Nanobody design against the Nesprin-2 calponin-homology domain

A tryptophan on a helix, with an isoleucine and a leucine a turn away, marked the site on the calponin-homology domain of human Nesprin-2. The binder was a 117-residue nanobody. Every structure and every verdict on binding here came from computation, not measurement.

Target sequence: DTQKKAFTCWINSQLARHTSPSVISDLFTDIKKGHVLLDLLEVLSGQQLPRDKGSNTFQCRINIEHALTFLRNRSIKLINIHVTDIIDGNPSIILGLIWTIILHFH

Starting nanobody: EVQLVESGGGLVQPGRSLTLSCAASGFISDDDIMGWYRQAPGKQRELVAAIFSGEKRYADSVKGRFTISRDNAKNSIYLQMNSLRPEDTALYYCAAILLRGSSGTYWGQGTQVTVSS

Folding the sequences together gives this model.
């Protein structure tokens, strides 16, 4: 729970730097919104990432997959992390993903 | 503002052990990440180990040989390096990754570890 609060604070500080700023309130339920990971990674990497426009469930899943693909293409090990883990709000998987991102992009 | 000072590096023979220390000045909480990174000549800086709220992560190449620990009373972290190999030769950096407030990453100047016969 301490990690959830720290990561939420950190993510919001990064999202505030995006050209389209946003805020999350509950990491485990909000991370599945399609833009969150993409915006985060765009801020951290300085690159635009591919995204499908819109916000329905199908588009959110595709945009999460874009984010995971971007990370894998940077040789970031995402062992046993799949789109469904993010959609399902799996706490240990989500915390592990965020920790991996922080350690890589520091 | 955080300052980090590493110590404990040196020249050792393969198979031997070293303990690195990193003393922090300034505020670092359990909600912040501390870790060790290393950079060998001609290579990119890479994660070695990190500690966050008691949870630890290690690079695959050091699992089972290196142990990170943290002493909050001394505002310090340590890296116990056992069974050292020539490929562990690198400049080892302590890092603090502050997640709350004024987020940012702070680095020490590094301590050299050389594993050679």
């Amino acid at each position: 729970d301490t990690q959830k609060k720290a990561f939420t604070c950190w993510i919001n500080s990064q999202l505030a730097r995006h050209t389209s700023p946003s805020v999350i309130s509950d990491l485990f339920t909000d991370i599945k919104k399609g833009h969150v990971l993409l915006d985060l990674l765009e801020v951290l990497s300085g690159q635009q990432l591919p995204r499908d426009k819109g916000s329905n469930t199908f588009q959110c899943r595709i945009n999460i997959e874009h984010a995971l693909t971007f990370l894998r293409n940077r040789s970031i090990k995402l062992i046993n992390i799949h789109v469904t883990d993010i959609i399902d709000g799996n706490p240990s998987i989500i915390l592990g993903l965020i920790w991996t991102i922080i350690l890589h992009f520091h | 503002e955080v300052q980090l000072v590493e110590s404990g590096g040196g020249l050792v023979q393969p198979g031997r052990s070293l303990t690195l220390s990193c003393a922090a000045s300034g505020f670092i909480s359990d909600d912040d990440i501390m870790g060790w990174y290393r950079q060998a000549p001609g290579k990119q800086r890479e994660l070695v180990a990190a500690i966050f709220s008691g949870e630890k992560r290690y690079a695959d190449s050091v699992k089972g040989r290196f142990t990170i620990s943290r002493d909050n009373a001394k505002n310090s972290i340590y890296l116990q390096m056992n069974s050292l190999r020539p490929e562990d030769t690198a400049l080892y950096y302590c890092a603090a990754i502050l997640l709350r407030g004024s987020s940012g990453t702070y680095w020490g100047q590094g301590t050299q570890v050389t594993v050679s016969s």

Residues were numbered sequentially along each chain, not by an antibody scheme. In the starting model, that tryptophan, target Trp99, lay against Phe52 and Arg57 of the binder's CDR2 loop. Binder Tyr37, Leu47 and Ala50 gathered around target Leu103, while Leu99 and Arg100 of the CDR3 loop met the helix carrying target Ala6. Each step changed the current lead, meaning the best design so far, which at first was the starting nanobody.

Step 1. With the starting design as the baseline, E55G+S103G lowered predicted affinity. Glu55 in CDR2 had hydrogen-bonded to target Gln3, which glycine only grazed. In CDR3, Gly103 lost serine's faint contact with target Trp10, Ser13 and Gln14, and the loop's packing on target Lys5 and Ala6 lapsed. The glycines may have loosened their loops, but their effects could not be separated. Neither was kept.

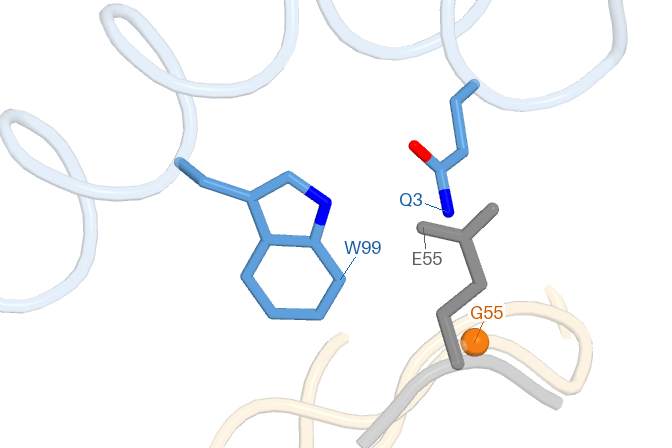
E55G beside target Gln3 and Trp99, with the old side chain in gray, the new residue in orange and target residues in blue. Throughout, dashed lines are the polar contacts of just the one model drawn; the text follows the consensus of the predictions, so the two can differ.

Step 2. A50L+R100F sent predicted binding sharply down. Binder Ala50 had rested on target Leu103, and binder Arg100 along target Lys5, Ala6 and Cys9. The changed nanobody could not be placed reliably, so there were no new contacts to interpret. Crowding by the larger leucine was one possible cause, and the pair was dropped.

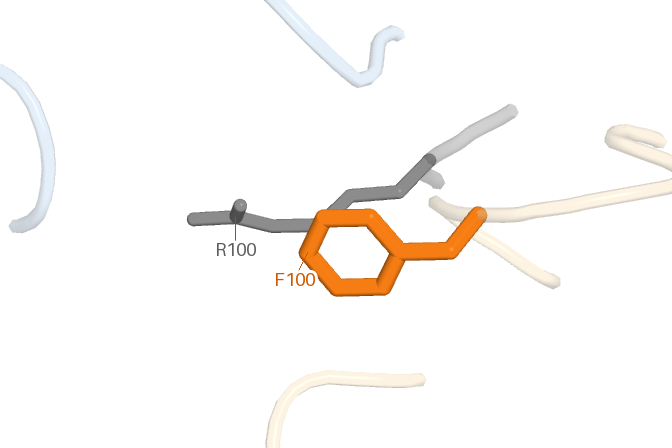
R100F, with the old binder laid onto the new pose and no target residue near enough to draw.

Step 3. E55F: modelled binding improved over the current lead. Binder position 55 traded its hydrogen bond to target Gln3 for packing against the same residue. An exposed hydrogen bond competes with water, so a ring covering the glutamine may have been worth more. This design became the current lead.

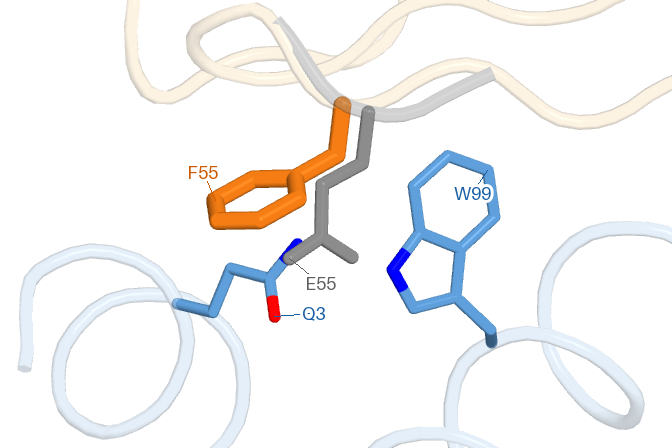
E55F with target Gln3 and Trp99.

Step 4. The status of F52M+F55N was improved predicted affinity over the current lead. In CDR2, Met52 kept phenylalanine's contacts with target Gln3, Phe7 and Trp99 but not Ala6, and Asn55 only brushed target Gln3 and Trp99. The reduced contact did not explain the gain, though flexible methionine may have fitted the aromatic pair more comfortably. Both changes were carried forward.

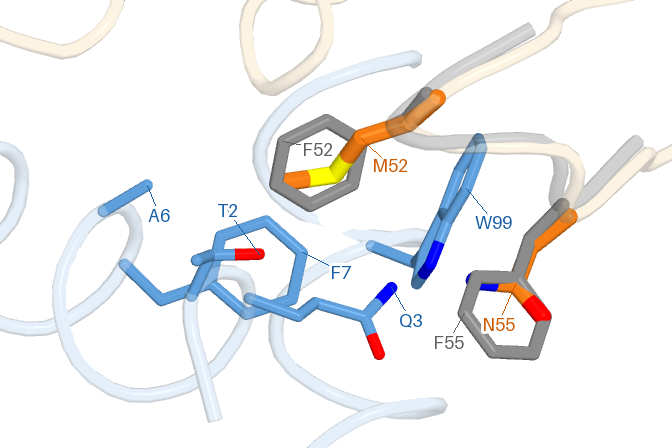
F52M+F55N with target Thr2, Gln3, Ala6, Phe7 and Trp99.

Step 5. Against the current lead, M52Q+I97S greatly lowered expected affinity. Binder Met52 had covered target Gln3, Phe7 and Trp99, and Ile97 in CDR3 had leaned on target Ile102 and His106. With both made polar, no trustworthy arrangement of the complex emerged. Loss of hydrophobic surface was a likely reason, though neither change could be singled out. Both were discarded.

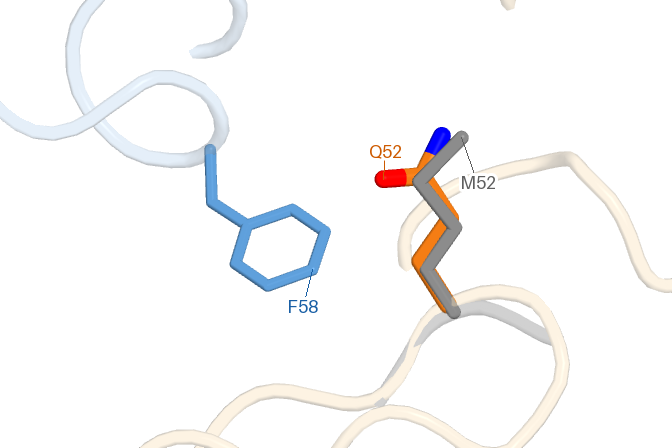
M52Q with target Phe58, the old binder laid onto the new pose.

Step 6. Note on L99V: computed binding went down. Binder Leu99 had reached target Ala6, Phe7, Trp10 and Ile102, bridging two helices. Valine held only Trp10, and binder Arg100 slipped off target Cys9, although binder Tyr37 gained a hydrogen bond to target His106. Valine is also hydrophobic but appeared too short to span the groove, so leucine stayed.

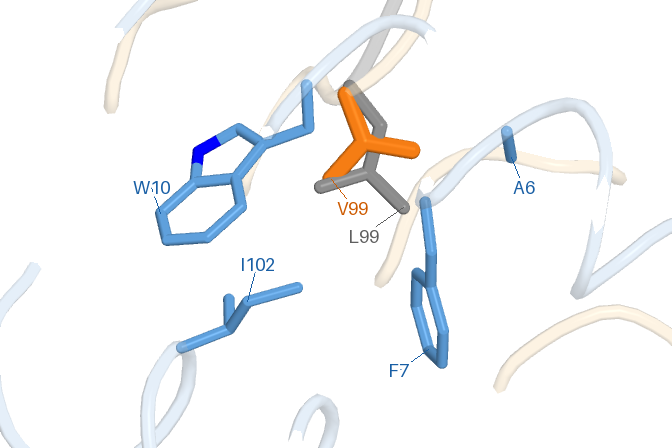
L99V with target Ala6, Phe7, Trp10 and Ile102.

Step 7. R100Y+G104A: predicted binding improved over the current lead. In CDR3, Tyr100 lay on target Ala6 and Cys9 just as arginine had, and position 104 made no lasting target contact before or after. The contacts left the gain unexplained. A flat ring might have suited the helix surface, or alanine might have steadied the loop. Both changes joined the current lead.

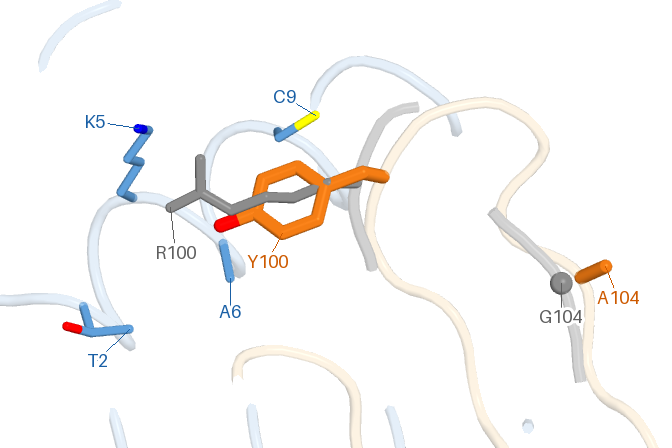
R100Y+G104A with target Thr2, Lys5, Ala6 and Cys9.

Step 8. S53G roughly retained the predicted affinity of the current lead. Ser53 in CDR2 had only skimmed target Thr2, so glycine apparently had little to lose. Elsewhere, binder Arg57 shifted its packing from target Leu103 to Thr100, and target His106 exchanged packing with binder Tyr37 for a hydrogen bond with binder Thr105. The change was not adopted.

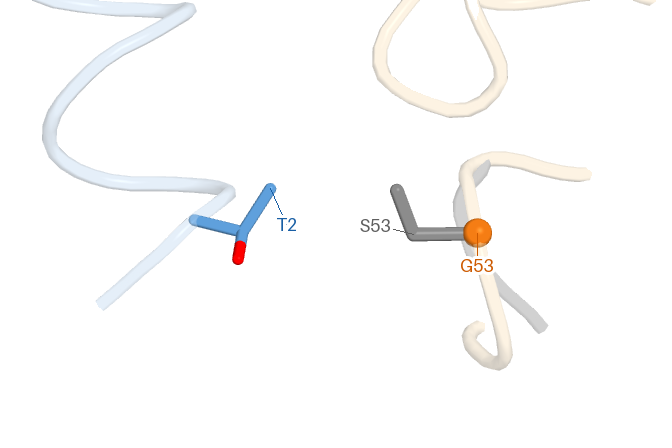
S53G with target Thr2.

Step 9. With the current lead as the baseline, I51L+I97W cut modelled affinity severely. Binder position 51 stayed at the fringe of target Trp99. Binder Trp97 spread beyond isoleucine's partner, target Ile102, onto Leu103 and His106. However, binder Leu99 lost target Ile102, and binder Thr105 no longer packed against target His106. The bulky indole may have displaced useful neighbours, though it was not tested alone. The pair was set aside.

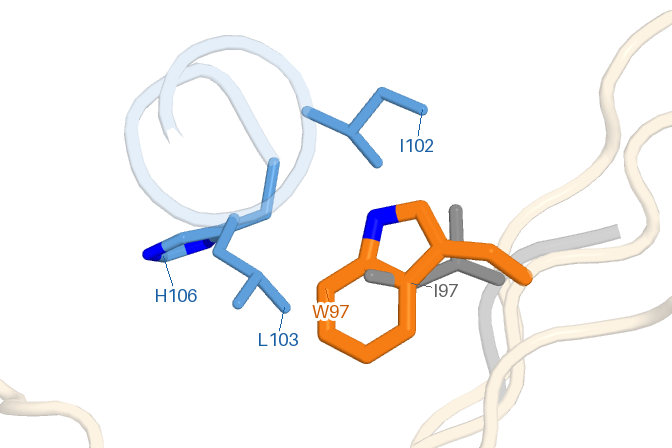
I97W with target Ile102, Leu103 and His106.

Step 10. Note on A50M: predicted binding went far down. Like alanine, binder Met50 touched target Trp99 and Leu103. Some contacts formed elsewhere, but binder Leu47, Leu99 and Thr105 lost their packing on target Leu103, Ile102 and His106, respectively. This suggested a space sized for a methyl group, where a longer side chain disturbed the surrounding fit. Alanine stayed.

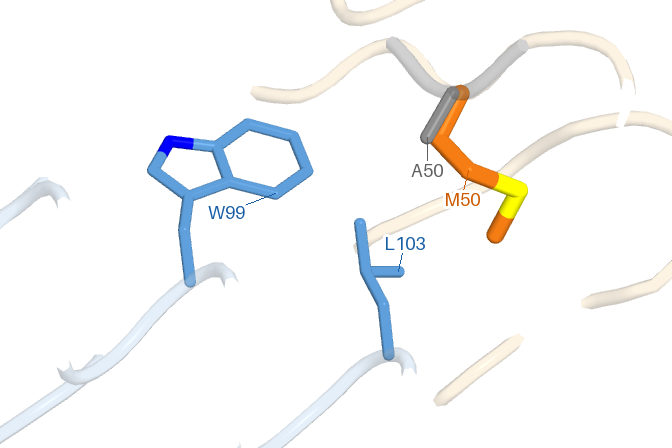
A50M with target Trp99 and Leu103.

Step 11. Y100E: computed binding deteriorated versus the current lead. Binder Tyr100 had covered target Ala6 and Cys9, whereas glutamate kept only Cys9. A carboxylate is costly to strip of water and probably suited this small, mostly nonpolar patch poorly. New packing of binder Ile33 on target Trp99 did not compensate, and tyrosine remained.

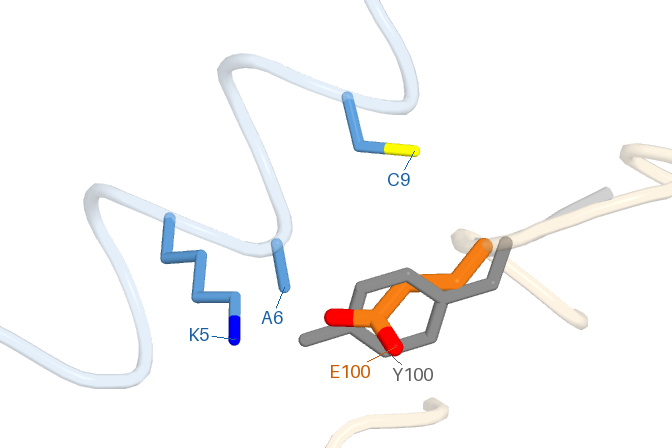
Y100E with target Lys5, Ala6 and Cys9.

Step 12. The status of M52F+S103G was diminished predicted affinity versus the current lead. Binder Phe52 added target Thr2 and Ala6 to methionine's contacts, while binder Gly103 gave up serine's hydrogen bond to target Ser13. Binder Leu99 gained a backbone hydrogen bond with target Trp10, but binder Arg57 left target Leu103, and the salt bridge from binder Asp60 to target Lys77 broke. The rigid ring may have shifted the nanobody, though glycine could have contributed. Neither change was kept.

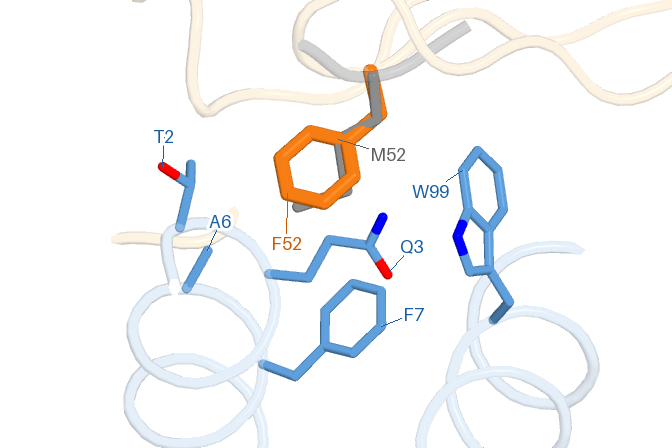
M52F with target Thr2, Gln3, Ala6, Phe7 and Trp99.

Step 13. Y100R+S103G kept expected affinity near the baseline of the current lead. Binder Arg100 lay along target Lys5 and Ala6 in place of Ala6 and Cys9, and the bond from binder position 103 to target Ser13 disappeared again. Arginine's long aliphatic stem could apparently stand in for the ring, which cautioned against crediting step 7 to tyrosine alone. The current lead was unchanged.

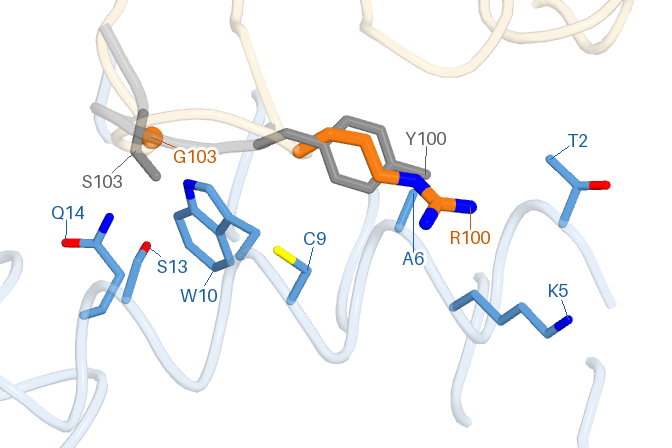
Y100R+S103G with target Thr2, Lys5, Ala6, Cys9, Trp10, Ser13 and Gln14.

Step 14. Note on S103G+T105S: modelled binding stayed about where it was. These CDR3 changes removed hydrogen bonds to target Ser13 and the backbone of target His106, although binder Ser105 still rested against that histidine. New hydrogen bonds joined binder Tyr37 to target His106 and the backbones of binder Leu99 and target Trp10. The lost bonds seemed either minor or replaceable. The pair was not carried forward.

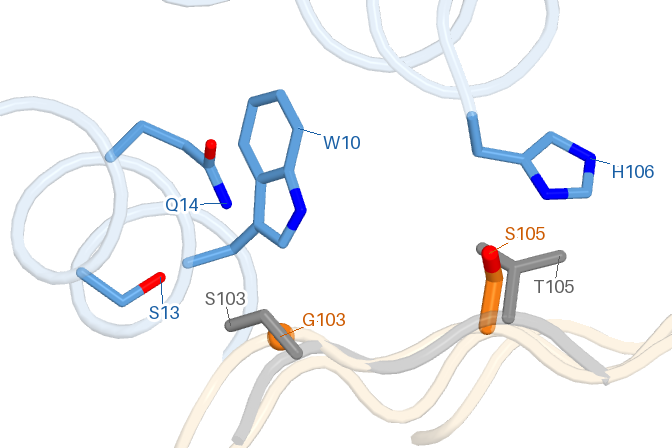
S103G+T105S with target Trp10, Ser13, Gln14 and His106.

Step 15. L99V, now alongside binder Tyr100 and Ala104: predicted binding deteriorated versus the current lead. As in step 6, valine kept target Trp10 and lost Ala6, Phe7 and Ile102. Packing also lapsed between binder Ile97 and target Ile102, and between binder Thr105 and target His106. The repeat strengthened the inference that the groove needed leucine's reach, and leucine stayed.

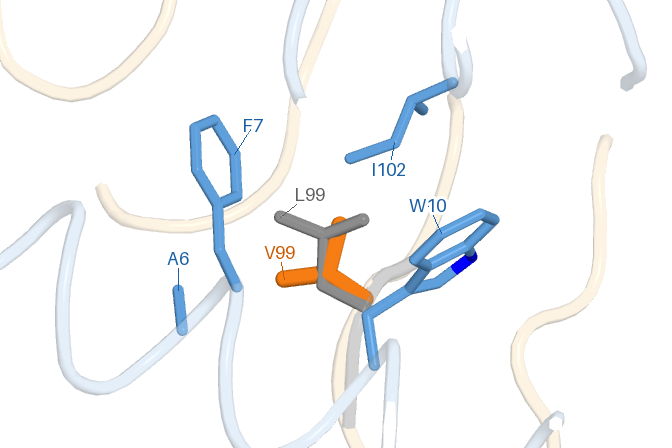
L99V among target Ala6, Phe7, Trp10 and Ile102.

Step 16. A50Y left computed affinity greatly diminished versus the current lead. Binder Tyr50 still met target Trp99 and Leu103, but its neighbours paid for it. Binder Tyr37 lost its hydrogen bond to the backbone of target Leu103, binder Leu47 came off the same leucine, and binder Arg57 came off target Trp99. New hydrogen bonds to target Thr2 and His106 did not make up the loss. As with methionine, excess bulk was the likely cause, and the change was dropped.

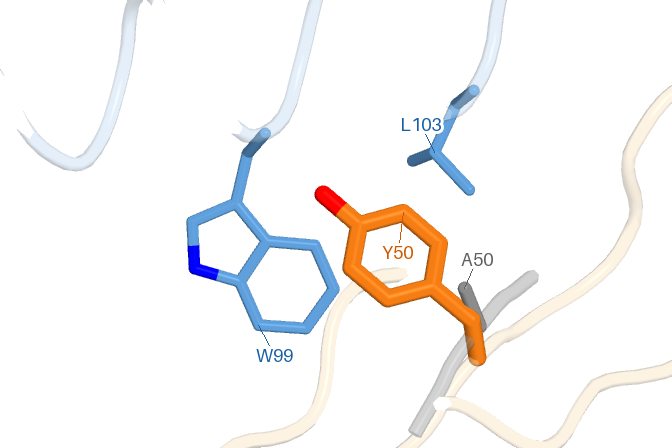
A50Y with target Trp99 and Leu103.

Step 17. Relative to the current lead, L99K+Y100L lowered predicted affinity steeply. Binder Lys99 made no lasting target contact, and binder Leu100 moved into the vacated groove of target Ala6, Phe7, Trp10 and Ile102, adding a backbone hydrogen bond to Trp10. The loop seemed to have shifted by a residue rather than bury a charge. Binder position 100 left target Cys9, while binder Ile33, Tyr37 and Met52 lost packing on target Ile102, His106 and Gln3, respectively. Both changes were discarded.

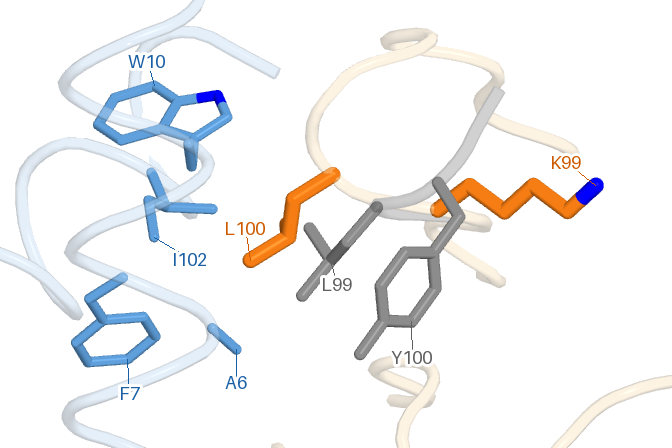
L99K+Y100L with target Ala6, Phe7, Trp10 and Ile102, the old binder laid onto the new pose.

The best design overall was the one from step 7. It differed from the start by F52M+E55N+R100Y+G104A and was predicted to bind far better, with a confidently modelled interface.

Final nanobody: EVQLVESGGGLVQPGRSLTLSCAASGFISDDDIMGWYRQAPGKQRELVAAIMSGNKRYADSVKGRFTISRDNAKNSIYLQMNSLRPEDTALYYCAAILLYGSSATYWGQGTQVTVSS

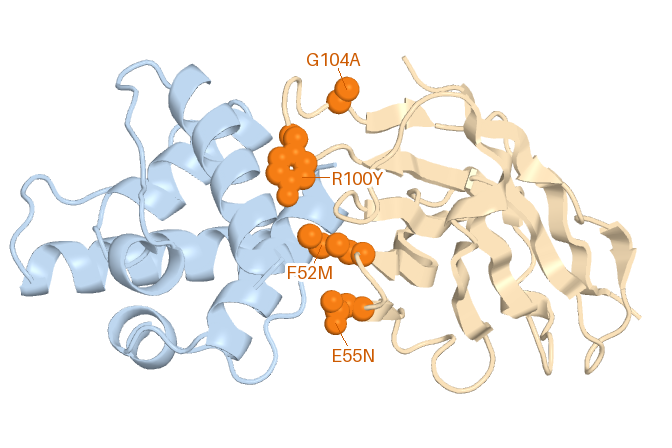
The whole final complex, with the target in pale blue, the binder in pale orange and the side chains that differ from the start as orange spheres.

The predictions favored closely sized hydrophobic side chains at the centre of this site. Binder Leu99 filled the groove of target Ala6, Phe7, Trp10 and Ile102, and binder Ala50 fitted tightly against target Trp99 and Leu103. Single changes supported both choices. Paired changes pointed less firmly to flexible Met52 on the binder, against target Phe7 and Trp99, and to medium-sized binder Ile97 on target Ile102. Around this core, binder Tyr37, Leu47 and Arg57 enclosed target Leu103, binder Trp107 met target His106, and binder Asp60 paired with target Lys77.

At the edge, the predictions allowed more freedom. Binder position 100 accepted tyrosine or arginine over target Ala6. Binder position 55 did better with phenylalanine than glutamate, and its final asparagine was never tested alone. Small substitutions at binder positions 53, 103 and 105 could leave predicted binding about level. The models argued against bulk at binder position 50, a shorter side chain at 99 and glutamate at 100, and, from paired changes only, against charge at 99, tryptophan at 97 and polar residues at both 52 and 97. Preserving the fit of neighbouring residues generally appeared to matter more than touching more of the target.